Student: The target is a YdhG-like domain-containing protein from Actinomycetes: MPAPKVASVEEFFARLDDVQRPHVEALRALSLEAAEGTEIVEALKFNVPAYAAQTMVWTLQVFKNHCSVRFPVAFFVDRRDEAIAAGYDAIEGALKIRWDQEVPEAIVRRLLAERVDDYEAGHTAWSTPGQRTRPKT

The starting binder is a nanobody: EVQLLESGGGLVQPGGSLRLSCAASGRTFSNNIMAWFRQAPGKERELVSEIWDDGITYYADSVKGRFTISRDNSKNTLYLQMNSLKPEDTAVYYCNAVVFTRDDLYEYWGQGTLVTVSS

Where does it sit?

Tutor: Across the target's Phe46 loop, strand residues Lys45 and Arg70, and a long loop carrying Trp126. All structures and binding changes here are computational predictions, not observations. Numbering runs sequentially along each chain, rather than by an antibody scheme.

Student: How do I56L, A97T and D104L together alter the interaction?

Tutor: In CDR2, Ile56 grazes target Lys45 and Gln54. In CDR3, Ala97 has no steady partner, while Asp104 forms a salt bridge with target Arg70. The predicted interaction is diminished. No reliable pose emerges, though losing that bridge may contribute.

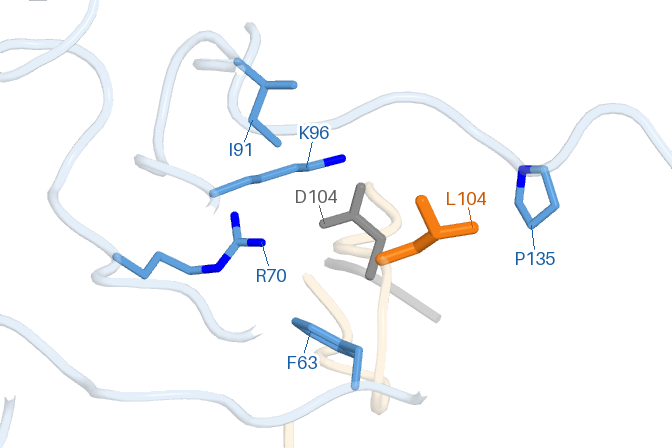
D104L overlaid on the earlier pose near target Arg70 and Lys96, with the old side chain gray, the new orange and target residues blue. In every panel, a dashed line is a polar contact in that particular model; a bond that most other predictions lack is treated as absent in the text.

Student: Do W52Y, D54S and D104N weaken binding?

Tutor: CDR2's Trp52 rests against target Lys45, Phe46, Thr55 and Met56, and the aspartates pair with target Lys45 and Arg70. Yes, predicted binding weakens. The pose is uncertain, but neutralizing both acids could be costly.

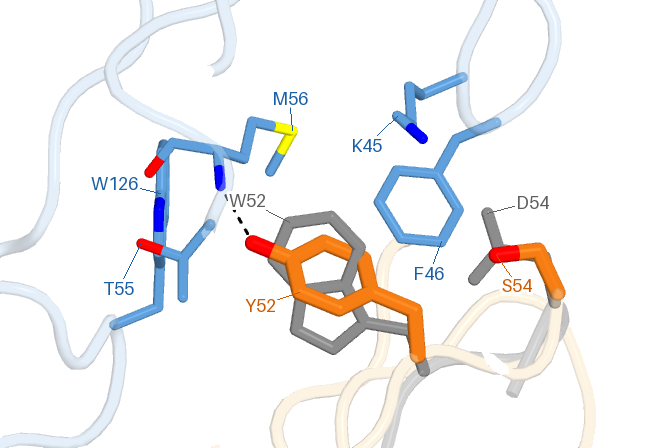
W52Y and D54S beside target Lys45, Phe46 and Met56.

Student: Do E50L, A97Q and Y106F reduce affinity?

Tutor: CDR2's Glu50 hydrogen-bonds to the target backbone at Trp126 and Ser127. Binder Ala97 lacks steady contacts, and CDR3's Tyr106 meets target Arg134 and Pro135. Yes, predicted affinity decreases. There is no dependable pose, though leucine's side chain cannot supply those hydrogen bonds.

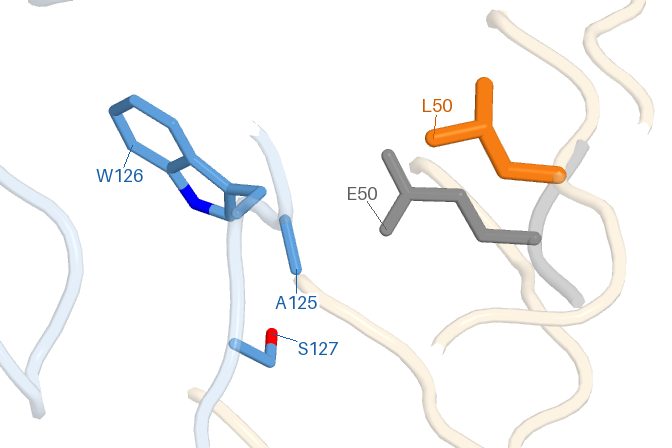
E50L beside target Ala125, Trp126 and Ser127.

Student: Would D104L alone hurt the binder's grip?

Tutor: It removes the acid paired with target Arg70. Yes, it is expected to weaken binding. The mutant cannot be placed confidently, but the isolated change suggests that aspartate suits this basic patch better than a hydrophobic group.

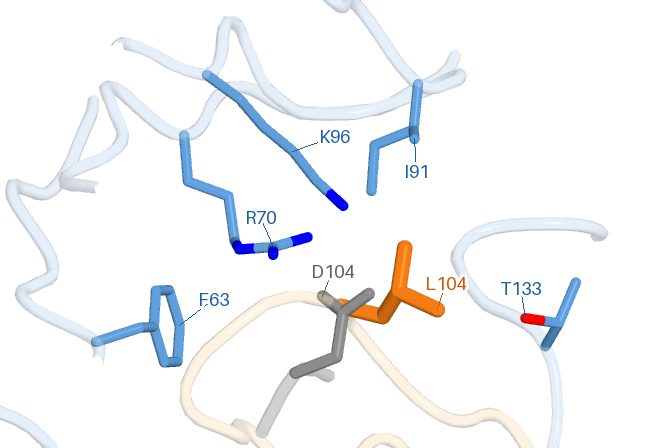
D104L overlaid on the earlier pose near target Phe63, Arg70 and Lys96.

Student: Were the binder to carry N31I, how would it fare?

Tutor: CDR1's Asn31 lies against target Phe46. The prediction is worse than the best design so far, still the starting sequence. The new contacts are unresolved; perhaps a branched, nonpolar side chain fits poorly here.

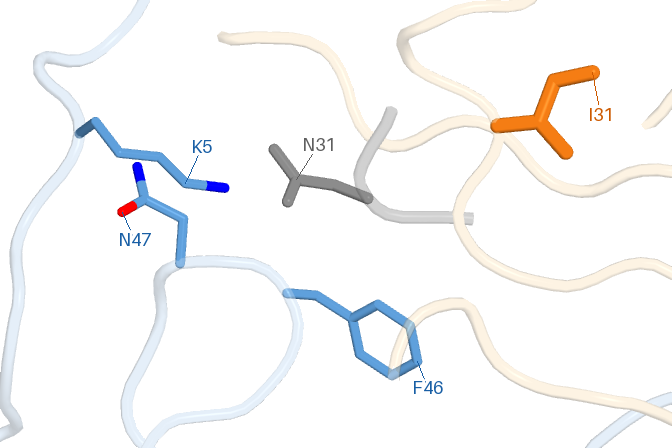
N31I overlaid on the earlier pose near target Phe46 and Asn47.

Student: How does the T101V substitution alter the interaction?

Tutor: CDR3's Thr101 only brushes target Phe63. The modelled interaction is diminished, with no trustworthy pose. Valine trades a hydroxyl for a methyl, but the contacts don't explain the loss.

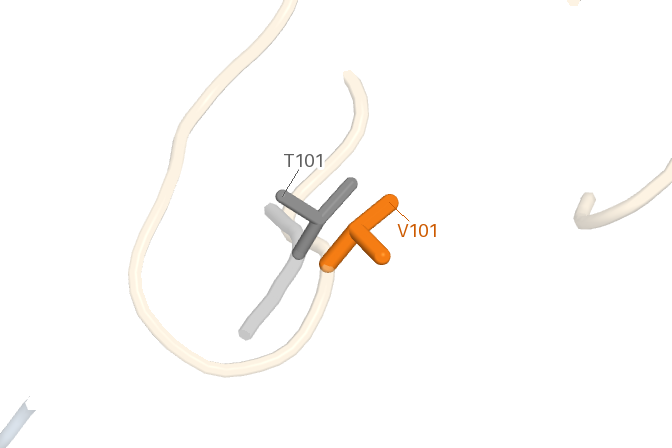
T101V overlaid on the earlier pose, with no target residue close enough to draw.

Student: Do R102G, D104N and Y106L weaken binding?

Tutor: These CDR3 residues meet the target at Pro2, at Arg70, and at Arg134 and Pro135, respectively. Yes, they are predicted to. The pose is unsettled; a looser loop, a lost salt bridge or a missing ring could each matter.

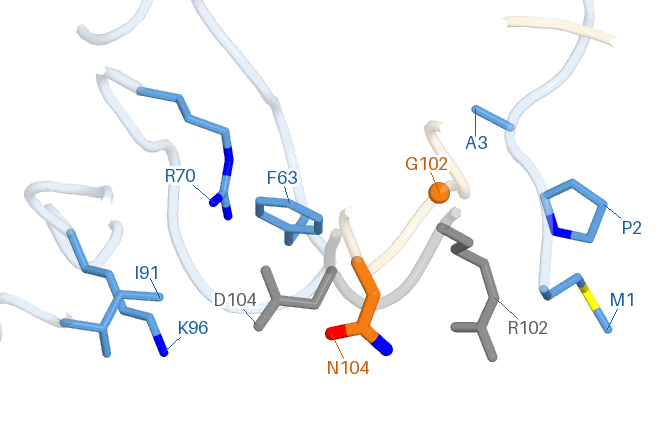
R102G and D104N with target Pro2, Phe63 and Arg70.

Student: Do N31D, D54Q and Y58M reduce affinity?

Tutor: Binder Asn31 touches target Phe46, Asp54 pairs with target Lys45, and CDR2's Tyr58 leans on target Ala125. Yes, computed affinity falls. Without a clear pose, the effects cannot be separated.

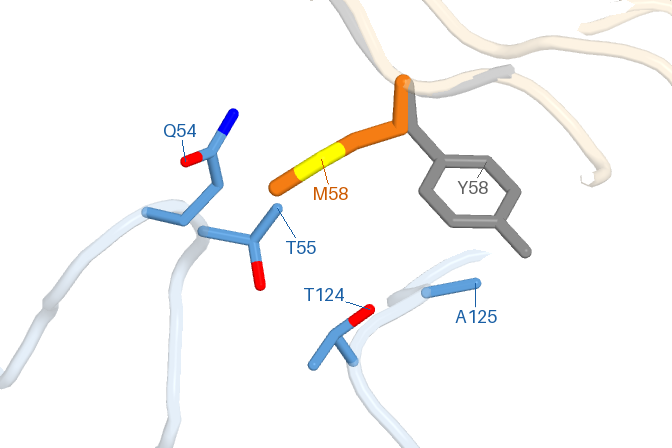
Y58M overlaid on the earlier pose near target Thr55 and Ala125.

Student: Would N32A, W52F and E107Y hurt the grip?

Tutor: CDR1's Asn32 grazes target Phe46, and binder Trp52 covers the patch around it. CDR3's Glu107 pairs with target Arg132 and hydrogen-bonds to the target backbone at Gly130 and Gln131. No, the predicted grip improves, making this the best design so far.

Binder Ala32 still grazes target Phe46, Phe52 keeps target Phe46, Thr55 and Met56 but loses Lys45, and Tyr107 rests on target Gln131. In the framework, Arg45 gains contact with target Pro129, and Trp109 hydrogen-bonds to the backbone of target Gln131. Better framework seating may help, but no single substitution can take credit.

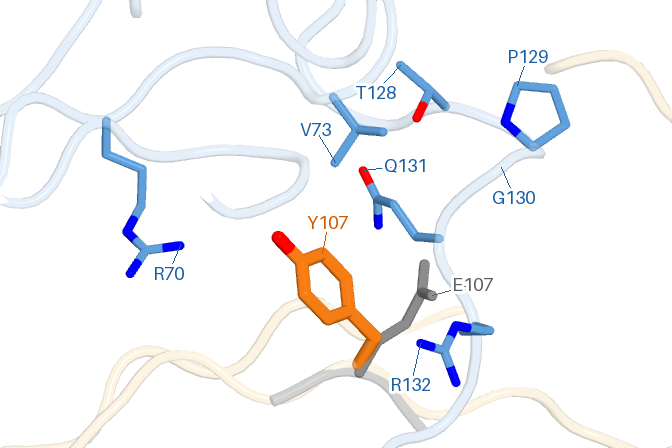
E107Y beside target Pro129, Gln131 and Arg132.

Student: With those carried forward, how would N31G fare?

Tutor: Binder Asn31 now only skims target Phe46. The mutant is predicted to fare worse, and its placement is uncertain. Since isoleucine also loses, asparagine's particular size and polarity may matter.

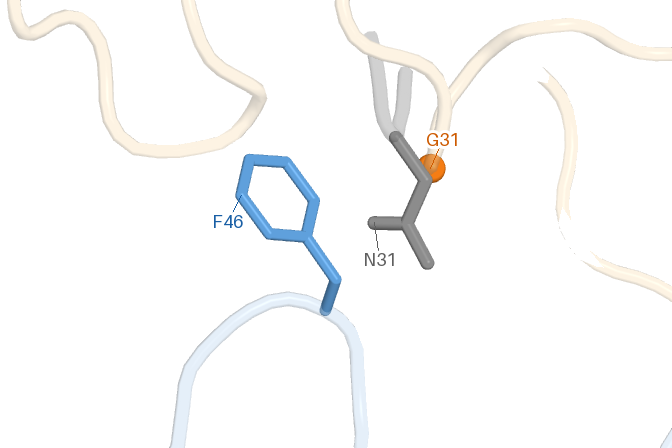
N31G beside target Phe46.

Student: How does R102D alter the interaction?

Tutor: Binder Arg102 lies against target Pro2. The predicted interaction is enhanced, and the substitution stays. Asp102 touches target Met1 and Pro2, hydrogen-bonding to the former's backbone. Binder Asp103 gains a salt bridge with target Arg134, although binder Arg27 comes near that same positive charge, and the recent contacts of binder Arg45, Tyr107 and Trp109 lapse. A more acidic CDR3 plausibly suits this basic surface.

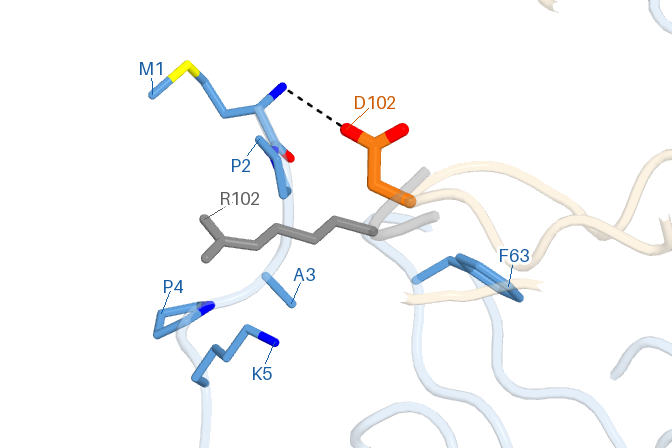
R102D beside target Met1, Pro2 and Lys5.

Student: Does Y58N weaken binding?

Tutor: Binder Tyr58 sits on target Ala125. Yes, in the model it does. Asn58 touches target Thr55 and hydrogen-bonds to target Thr124, but binder Asp103 loses its salt bridge. The new polar contact apparently cannot make up for the ring and the changes elsewhere.

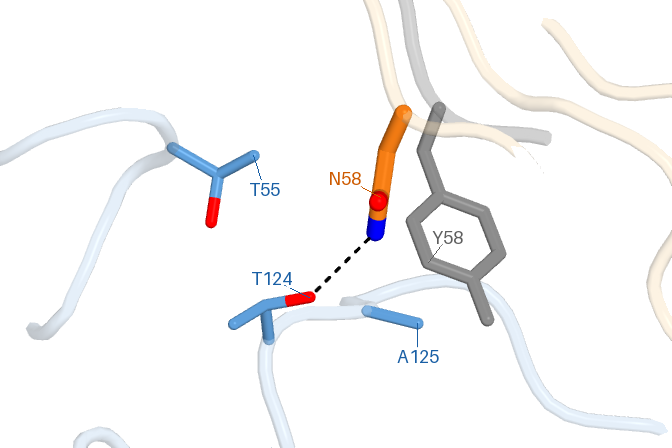
Y58N beside target Thr55, Thr124 and Ala125.

Student: Do T101N, D102P and D103K reduce affinity?

Tutor: Binder Thr101 brushes target Phe63 and Arg134, Asp102 holds target Met1 and Pro2, and Asp103 pairs with target Arg134. Yes, predicted affinity drops sharply. All three replacements make only glancing contacts, around target Phe63, and binder Glu50 loses packing against target Trp126 and Ser127. Charge reversal near an arginine and proline's rigidity are both plausible causes.

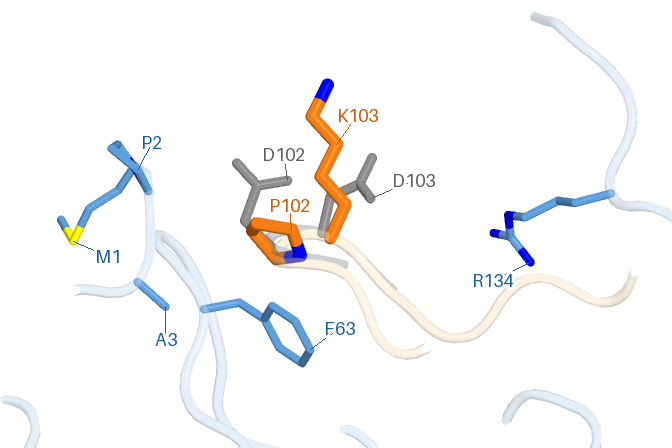
D102P and D103K with target Met1, Phe63 and Arg134.

Student: Would I33L hurt the grip?

Tutor: CDR1's Ile33 nestles against target Phe46 and Trp126. No, the modelled grip improves, so this becomes the best design so far. Leu33 keeps both partners, while binder Asp53 gains contact with target Lys45 and a hydrogen bond to the backbone of target Phe46. Moving the side chain's branch point may let the neighboring CDR2 settle closer.

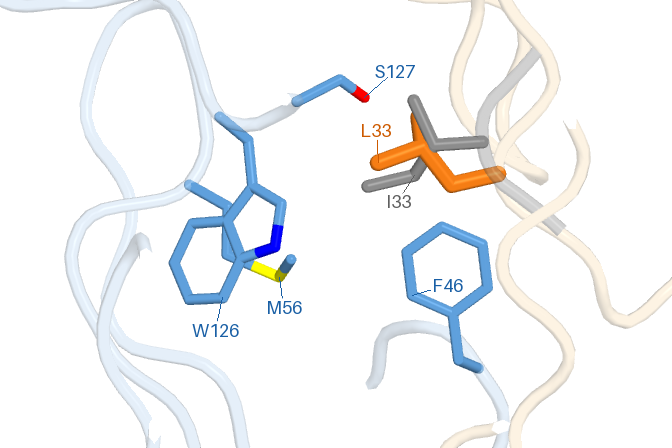
I33L beside target Phe46, Met56 and Trp126.

Student: Were the binder to carry T101D, L105F and Y106T, how would it fare?

Tutor: In CDR3, Thr101 skims target Gln61 and Phe63, Leu105 touches target Arg70, and Tyr106 meets target Arg134 and Lys136. It is predicted to fare better, and all three are kept.

Phe105 lies among target Phe63, Arg70, Ile91, Ala94 and Lys96. Thr106 retains target Arg134, and Asp101 grazes target Phe63. The backbones of binder Val99 and Phe100 gain hydrogen bonds to target Arg70 and Gln61, respectively, while Asp102 loses packing against target Pro2 and Ala3. The new ring may fill a hollow, though its contribution is not isolated.

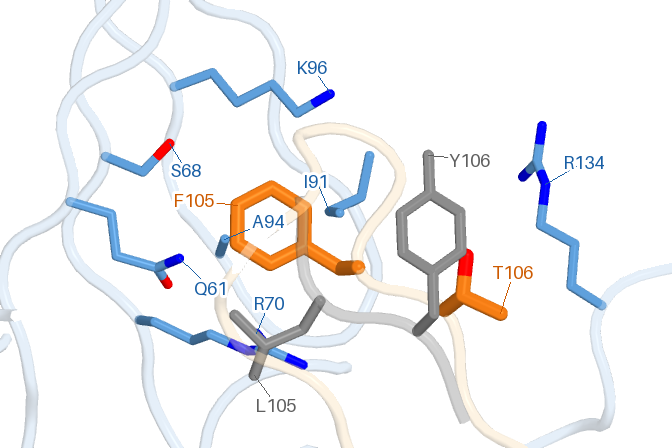
L105F and Y106T with target Arg70, Ile91, Lys96 and Arg134.

Student: How does F100E alter the interaction?

Tutor: Besides that backbone bond, CDR3's Phe100 presses against target Phe46, Met56, Arg70 and Trp126. The predicted interaction is greatly diminished. Glu100 hardly reaches target Phe46 and Phe63, and the pose shifts. Binder Asn31 and Val99 lose their hydrogen bonds, and new salt bridges from Asp104 to target Arg70 and Lys96 do not compensate. A charge is probably ill suited to this largely hydrophobic patch.

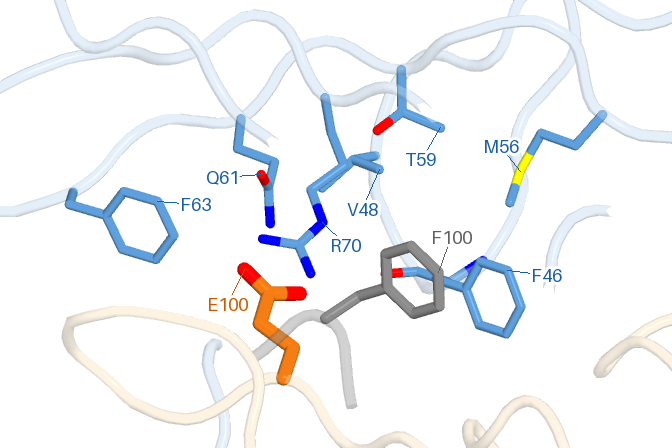
F100E with target Phe46, Met56, Gln61 and Arg70.

Student: Does F105I weaken binding?

Tutor: Binder Phe105 contacts target Phe63, Arg70, Ile91, Ala94 and Lys96. No, predicted binding looks about the same, and phenylalanine stays. Ile105 keeps target Arg70 and Ile91, trading the others for Val73, Glu92 and Gly93. This region seems to accept more than one hydrophobic shape.

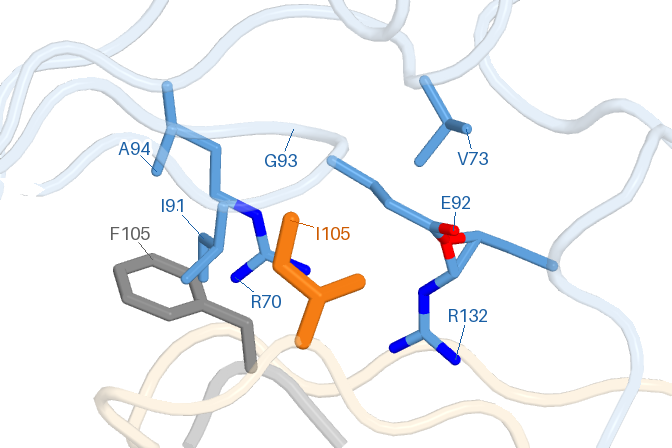
F105I beside target Arg70, Val73 and Ile91.

Student: Which design is best overall?

Tutor: The one carrying N32A, I33L, W52F, T101D, R102D, L105F, Y106T and E107Y. It is predicted to bind far better than the start, with a confidently modelled interface: EVQLLESGGGLVQPGGSLRLSCAASGRTFSNALMAWFRQAPGKERELVSEIFDDGITYYADSVKGRFTISRDNSKNTLYLQMNSLKPEDTAVYYCNAVVFDDDDFTYYWGQGTLVTVSS

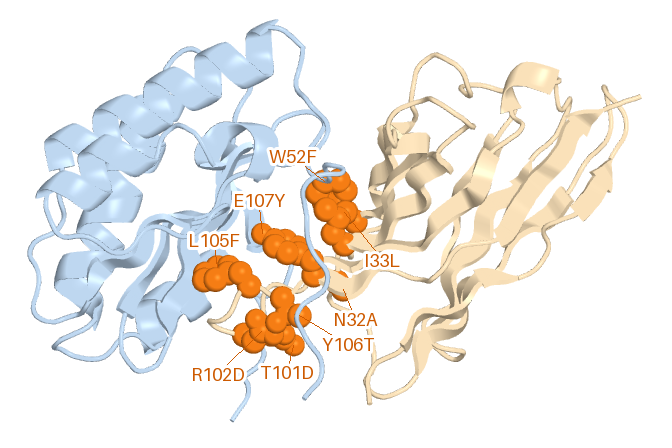
The final complex, with the target pale blue, the binder pale orange and side chains that differ from the start as orange spheres.

Student: What does this target want from a binder?

Tutor: The predictions favor hydrophobic side chains around target Phe46, Met56 and Trp126, supplied by binder Leu33, Phe52 and Phe100. They accept either phenylalanine or isoleucine at binder position 105, against target Arg70 and Ile91.

They also favor an acidic CDR3, with aspartate at 102 and 104; in the final model, it is Asp104 that pairs with target Arg134. Binder Asn31 and Tyr58 do better than the replacements tried. Glu50's hydrogen bonds to the target's Trp126 loop and Asp54's bridge to target Lys45 look worth keeping, though those residues change only alongside others.

The predictions argue against glutamate at binder position 100, valine at 101, leucine at 104, and a combined change that puts proline and lysine into the acidic stretch of CDR3.